Editing a nanobody against an SCP2 domain-containing protein

The target is an SCP2 domain-containing protein from Chloroflexota: MPTFETAEDMQDVLRAMAELIQADAALLQASKGKNLTISYEFPDLDVFFYTNFLDGSVEAGLDEWEDADIQLTMDSDIFDGMFTGRVNAAKAAMKGELAFSGNVASAMRLQGLMDDFKRLYLQAKG

The starting binder is a nanobody, numbered sequentially along its chain: DVQLQASGGGSVQAGGSLRLSCVASQNIDDKWPVGWYRQVPGSQRERVALILGGKTYYAGSVEGRFTISRDNAKNSIYLQMNNLKPEDSAVYYCRATYLYEYWGQGTQVTVSS

The predicted pose of the binder on its target:
């Protein structure tokens, strides 16, 4: 069984996650002095997601975000695995399950945020 | 550094077929997500087909008509385009990613009605 049966199922979770991300005190603190834009595409469901850190503000949503510093493409099941801790991101990339566009410095900044993202994703799932 | 060389474009009448090829300068294997994208002047580049994690994905406008494939022994990526329509006219770009993304230079496809 796939983690998400429909695009709407995934979008409901991502909307909740976006609200939590934008209100999270730890992420707001981490956004200070950072300019990092991250976009996600889930081609199995045609769903989009973004999280942007813009020096003291954090914005997230379901729109397609053009020209992000990091652009990620993966199956929705891979995203769920990464953000629940079931799937290691580096191993997924090495297996070709994750398409990454960005530079090493941006990737390391994203890795530094992953614990907060995982925490908030689990909250969004309920 | 990987270089991608795209070829196989051309002019065909509606209903015709073309096969695009993209050759990489180094070994690319199943661990490299690969895809074909297209762009008409004044528009954003659109994903047409993708191999990711052993699965294939197609834009709805081309599903059933286009087939992406790869031949790792030849470091090549292909797009078989059947039943071509005028709206398929675009520059087609191949893409391969691992730690970095690499793009081909593009090959023009023109479909006349």
């Amino acid at each position: 069984m796939p983690t998400f049966e429909t695009a709407e199922d995934m979008q409901d979770v991502l909307r909740a996650m976006a609200e939590l991300i934008q209100a999270d005190a730890a992420l707001l603190q981490a956004s200070k002095g950072k300019n990092l834009t991250i976009s996600y595409e889930f081609p199995d469901l045609d769903v989009f997601f973004y999280t942007n850190f813009l020096d003291g503000s954090v914005e997230a949503g379901l729109d397609e975000w053009e020209d992000a510093d990091i652009q990620l493409t993966m199956d929705s099941d891979i995203f769920d695995g990464m953000f629940t801790g079931r799937v290691n991101a580096a191993k997924a990339a090495m297996k070709g399950e994750l398409a990454f566009s960005g530079n090493v410095a941006s990737a390391m900044r994203l890795q530094g945020l992953m614990d907060d993202f995982k925490r908030l994703y689990l909250q969004a799932k309920g | 550094d990987v270089q991608l060389q795209a070829s196989g474009g051309g002019s065909v009448q509606a209903g015709g077929s073309l096969r695009l090829s993209c050759v990489a300068s180094q070994n690319i294997d199943d661990k490299w997500p690969v895809g074909w994208y297209r762009q008409v002047p004044g528009s954003q580049r659109e994903r047409v087909a993708l191999i990711l994690g052993g699965k294939t994905y197609y834009a709805g406008s081309v599903e059933g008509r286009f087939t992406i494939s790869r031949d790792n022994a030849k470091n090549s990526i292909y797009l078989q385009m059947n039943n071509l329509k005028p709206e398929d006219s675009a520059v087609y770009y191949c893409r391969a990613t691992y730690l970095y993304e690499y793009w081909g230079q593009g090959t023009q496809v023109t479909v006349s009605s």

All structures and binding effects here are model predictions, and experiments might show something different.

The first step changes Y to H at position 98, in the binder's CDR3, and predicted binding is improved. Y98 rests against the target's helical residue M94, whereas H98 hydrogen bonds to the M94 backbone. The smaller polar ring may suit this spot because it can pair with an exposed backbone group. This design becomes the parent, the best so far and the basis for the next edit.

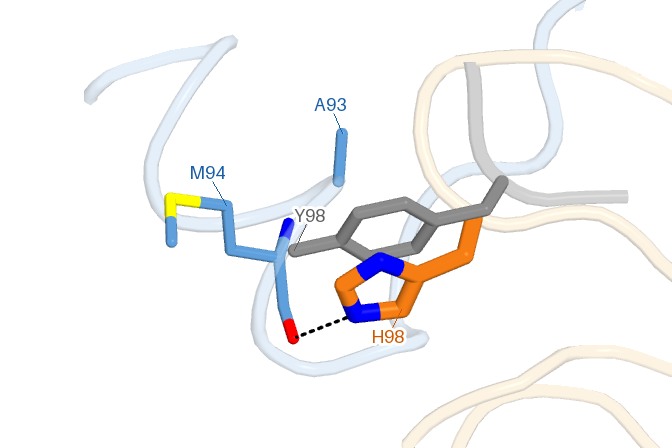
Y to H at binder position 98 near target A93 and M94, with the old side chain gray, the new one orange and target residues blue. Here and below, any dashes link polar atoms that lie close in one sampled model; the text follows the consensus of the predictions, so the two can differ.

Step 2, R to V at position 95 in CDR3, is predicted to weaken binding. R95 only grazes the target's F100 and S101, and valine makes no lasting contact. The binder's T97 now meets target A99, but its E101 loses a hydrogen bond to target S101. Arginine may therefore matter through how it positions its neighbors. The parent is kept.

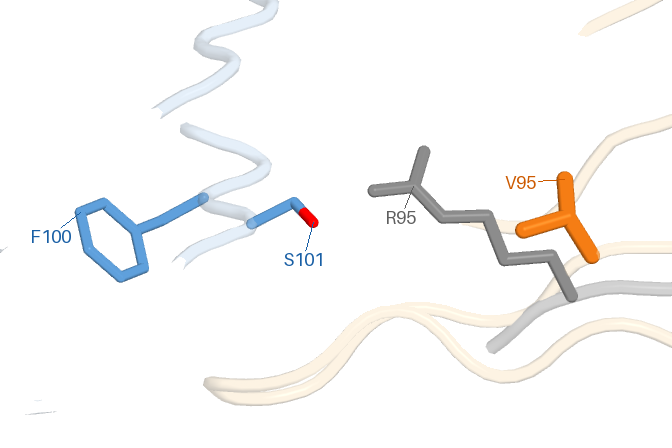
R to V at binder position 95, with target F100 and S101.

Step 3 changes Y to L at position 57 in CDR2, and the design is far less likely to bind, by the model. The tyrosine lies against the target's loop residues P43 and D44, and in the starting design it also hydrogen bonds to target D75. With leucine, the model cannot place the binder reliably. Leucine has neither the flat ring nor the hydroxyl, and either loss could matter. The edit is dropped.

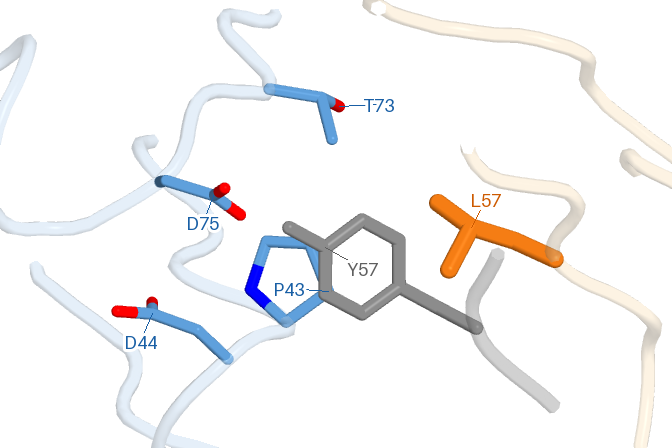
Y to L at binder position 57, with target P43, D44, T73 and D75.

In step 4, L to R at position 52 in CDR2 is expected to hurt greatly. L52 sits against the target's T73, M74, E97 and L98, and the arginine variant has no dependable binding geometry. A long, charged side chain probably fits poorly on this partly nonpolar patch, even with a glutamate nearby. Leucine stays.

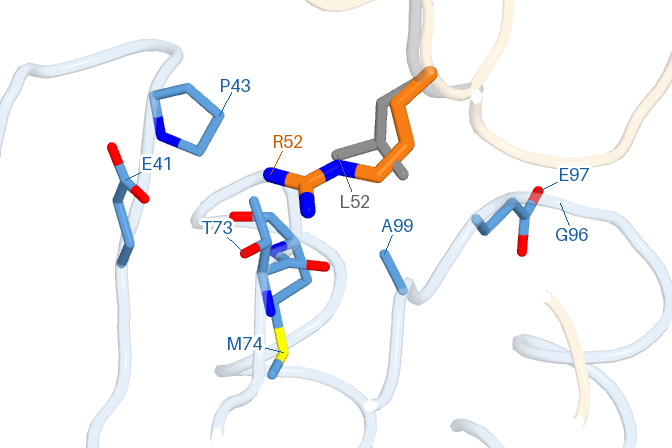
L to R at binder position 52, laid onto the parent's pose, with target E41, P43, T73, M74, G96, E97 and A99.

Step 5 changes Y to W at position 100 in CDR3, and predicted binding is essentially unchanged. The tyrosine brushes target V104, while the larger tryptophan leans on target N103. This position seems peripheral, with little to gain from a bigger ring, and the parent stands.

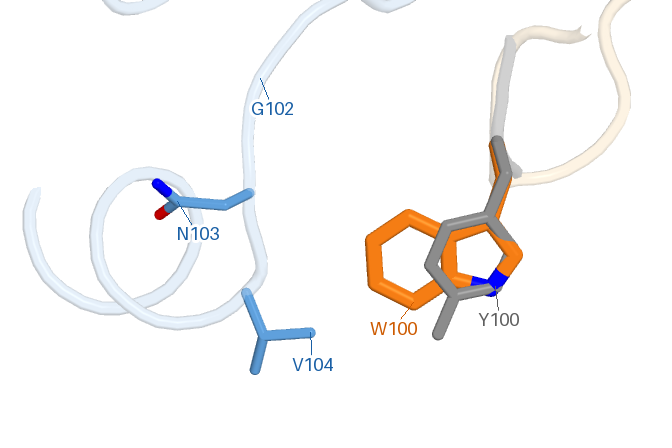
Y to W at binder position 100, with target G102, N103 and V104.

Step 6 combines K to L at position 31, G to K at position 53 and R to Y at position 95, and predicted binding is sharply reduced. In the parent, K31 in CDR1 touches target K95, both K31 and G53 in CDR2 form backbone hydrogen bonds with target G96, and R95 makes only light contact. The variant cannot be placed with confidence. Lysine could crowd the close backbone approach at position 53, but the edits cannot be judged separately. None is kept.

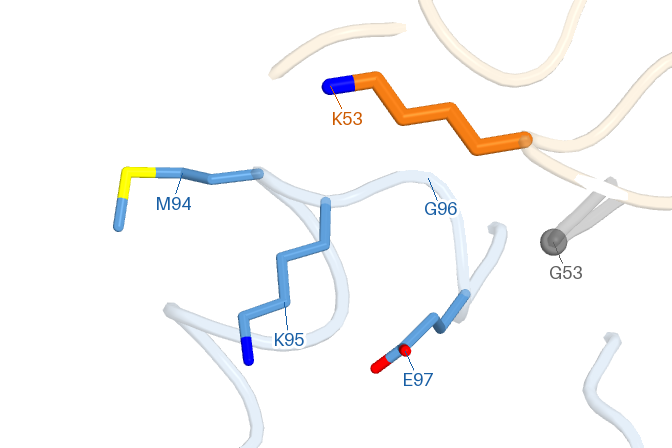
G to K at binder position 53, with target M94, K95, G96 and E97.

Step 7 combines K to Q at position 31, G to T at position 54 and L to G at position 99, and the design is predicted to bind more tightly. Q31 settles against target M94, replacing the lysine's contacts with K95 and G96. Position 54 has no stable contact before or after. Position 99 goes from skimming the target's A93, M94 and F100 to skimming F100 and G102.

Elsewhere, the binder's framework residue R47 gains contact with target P43 and a salt bridge to D46, while its L52 loses target E97 and L98. Removing a positive charge beside target K95 may help, as may a more flexible CDR3, but no single edit can take the credit. All three enter the new parent.

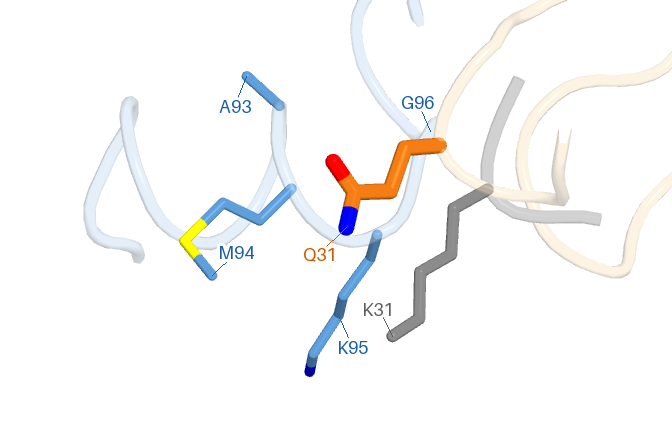
K to Q at binder position 31, with target A93, M94, K95 and G96.

Step 8 makes the edits K to R at position 55, Y to L at position 57 and T to Y at position 97, which together are predicted to weaken binding severely. In the parent, K55 in CDR2 forms a salt bridge with target D75, Y57 hydrogen bonds to the same aspartate, and T97 in CDR3 touches target A99. No reliable complex emerges for the variant. Leucine at 57 was very damaging alone and could suffice here, so little is learned about the other edits. The set is discarded.

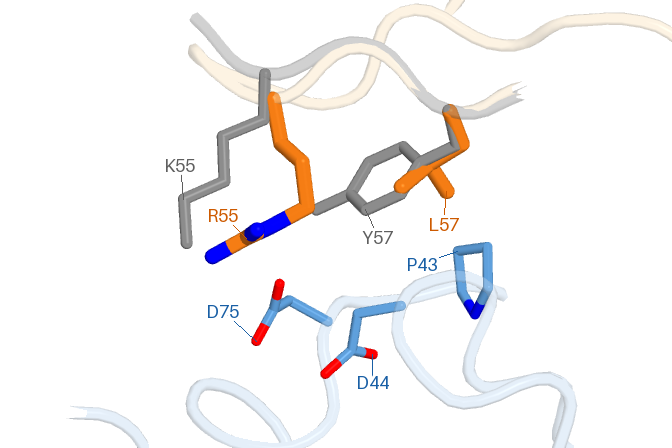
Y to L at binder position 57 and K to R at 55, laid onto the parent's pose, with target P43, D44 and D75.

In step 9, G to S at position 53 is expected to hurt. Serine keeps the backbone hydrogen bond to target G96, adds a hydrogen bond to the K95 backbone and touches E97. The binder's Q31 also gains a hydrogen bond to the target's M94 backbone. These added contacts do not explain the result; perhaps the loop favors a backbone shape that glycine adopts more easily. Glycine is retained.

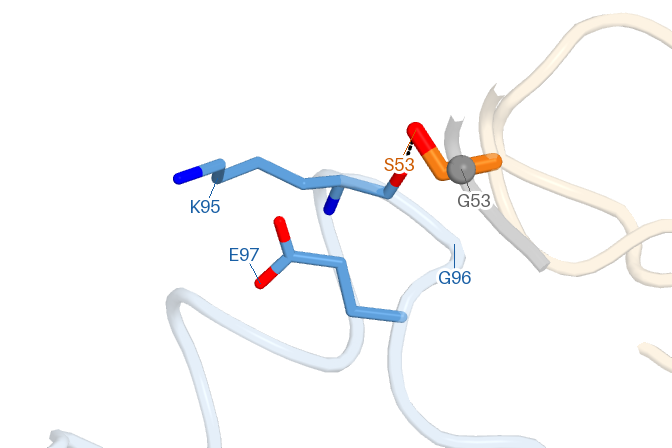
G to S at binder position 53, with target K95, G96 and E97.

Step 10 changes P to Y at position 33, G to A at position 53 and Y to F at position 57, leaving a design much less likely to bind, by the model. The edits remove a CDR1 proline that rests on target G96 and A99, add a methyl group beside the backbone bond to G96, and delete the hydroxyl that reaches D75. The model finds no convincing arrangement, and any of these changes could contribute. The parent carries on.

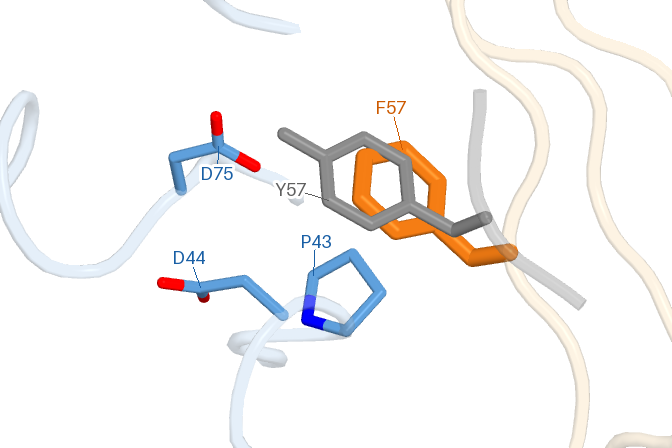
Y to F at binder position 57, with target P43, D44 and D75.

With step 11, L to V at position 52, G to L at position 53 and G to D at position 99, predicted binding is greatly reduced. Valine shortens the side chain that reaches target T73 and M74, leucine adds bulk next to G96, and aspartate brings charge near F100 and G102. The variant's placement is too uncertain to show which matters, although the result fits a preference for glycine at 53. These edits are set aside.

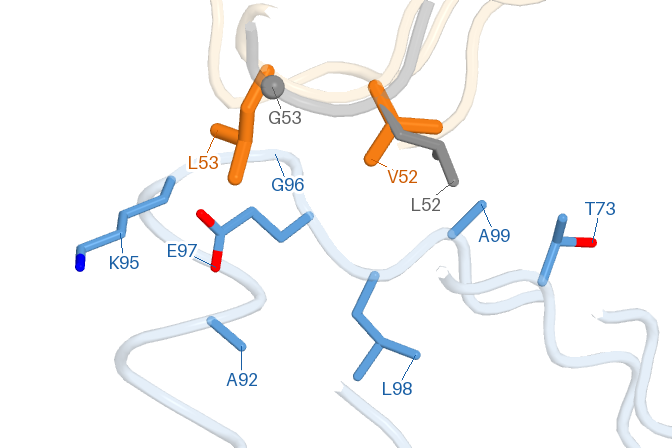
L to V at binder position 52 and G to L at 53, laid onto the parent's pose, with target T73, A92, K95, G96, E97, L98 and A99.

Step 12, P to L at position 33, is predicted to strengthen binding. Proline contacts the target's G96 and A99, whereas leucine spans T73 and A99, both in strands. Its longer nonpolar side chain plausibly covers this surface better. The binder's Q31 also gains a hydrogen bond to the target's M94 backbone, L52 regains target E97, and T97 meets target S101. This design is the new parent.

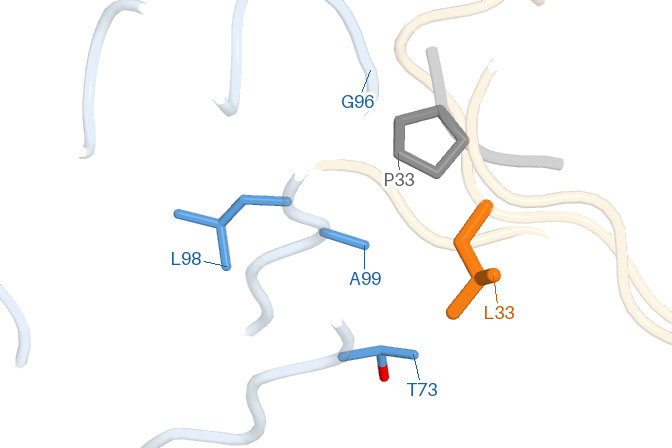
P to L at binder position 33, with target T73, G96, L98 and A99.

Step 13 tries G to S at position 53 on this parent, and the design is predicted to bind more weakly. Serine touches target G96, but the backbone hydrogen bond is gone, and the binder's L52 loses target E97. Since serine also hurt when that bond survived, a need for glycine's small size or flexibility is the likelier common cause. The edit is not kept.

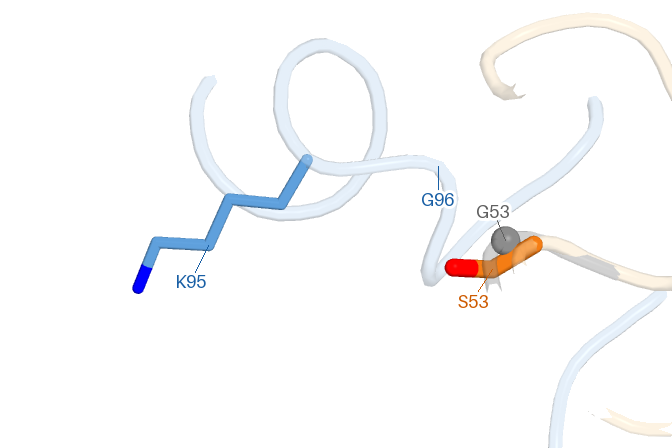
G to S at binder position 53, with target K95 and G96.

Step 14 changes Y to F at position 57 alone, and predicted binding is strongly reduced. The ring still lies against target P43 and D44, but the hydrogen bond to D75 disappears. Because the side chains differ only by a hydroxyl, that bond appears to be important. Tyrosine remains.

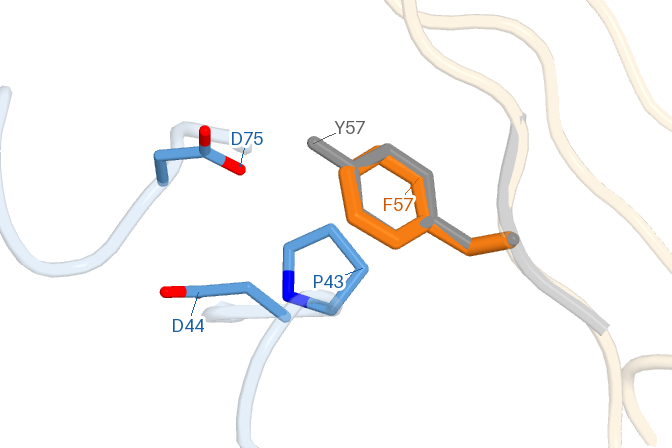
Y to F at binder position 57, with target P43, D44 and D75.

In step 15, T to V at position 97 is expected to help. Threonine rests against target S101, while valine only lightly touches F100 and S101, so the contacts do not account for the gain. Valine replaces a hydroxyl with a methyl group and may better support the binder's own structure here. It is carried into the parent.

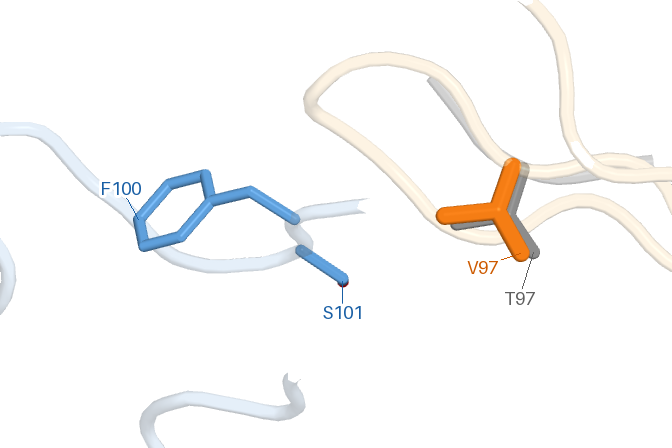
T to V at binder position 97, with target F100 and S101.

Step 16 applies Y to F at position 57 to the parent carrying V97, and it is predicted to weaken binding, though less drastically than before. Again the ring keeps target P43 and D44 while the bond to D75 is lost, which supports a role for the hydroxyl. The parent is unchanged.

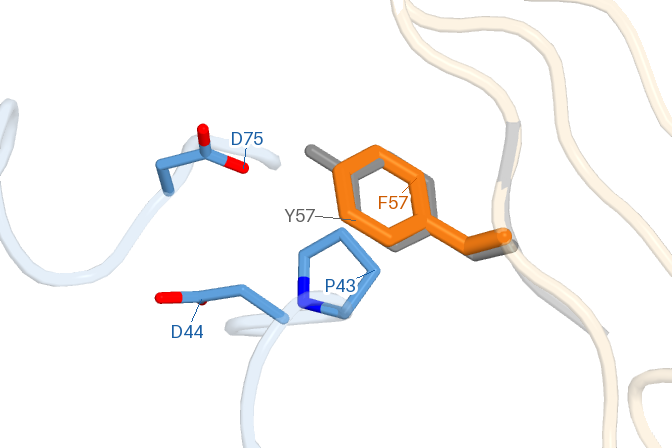
Y to F at binder position 57 in the V97 design, with target P43, D44 and D75.

The best design comes from step 15 and carries Q31, L33, T54, V97, H98 and G99. Its interface is modelled with confidence, and it is far more likely to bind than the starting design, by the model.

Its sequence is: DVQLQASGGGSVQAGGSLRLSCVASQNIDDQWLVGWYRQVPGSQRERVALILGTKTYYAGSVEGRFTISRDNAKNSIYLQMNNLKPEDSAVYYCRAVHGYEYWGQGTQVTVSS

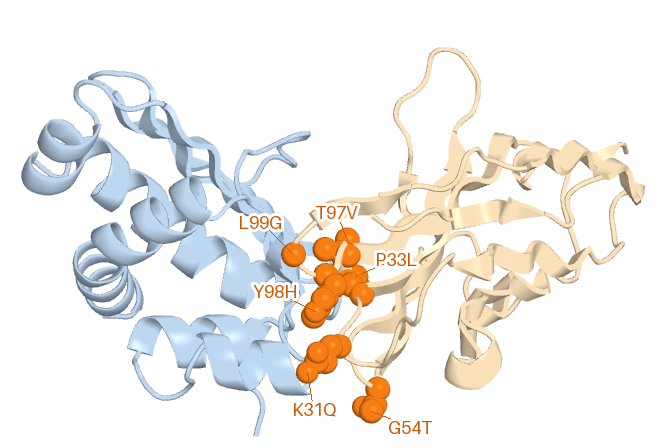
The final complex, with the target pale blue, the binder pale orange and side chains that differ from the start as orange spheres.

For this target, the predictions favor a binder whose CDR2 has tyrosine at 57, with its ring on target P43 and D44 and its hydroxyl on D75. They also favor glycine at 53 against the target's G96 backbone, and leucines at 33 and 52 covering target T73, M74 and A99. In the final model, the binder's K55 pairs with target D75 and its R47 with E41 and D46, though neither is tested alone.

Around this core, the predictions favor histidine over tyrosine at binder position 98, valine over threonine at 97 and arginine over valine at 95. The binder's Q31 hydrogen bonds to the target's M94 backbone, and its G99 to the backbone of F100 and G102, but their predicted benefit is seen only together with T54. The changes to avoid, by the model, are adding a side chain at 53, putting arginine at 52 and removing the tyrosine hydroxyl at 57.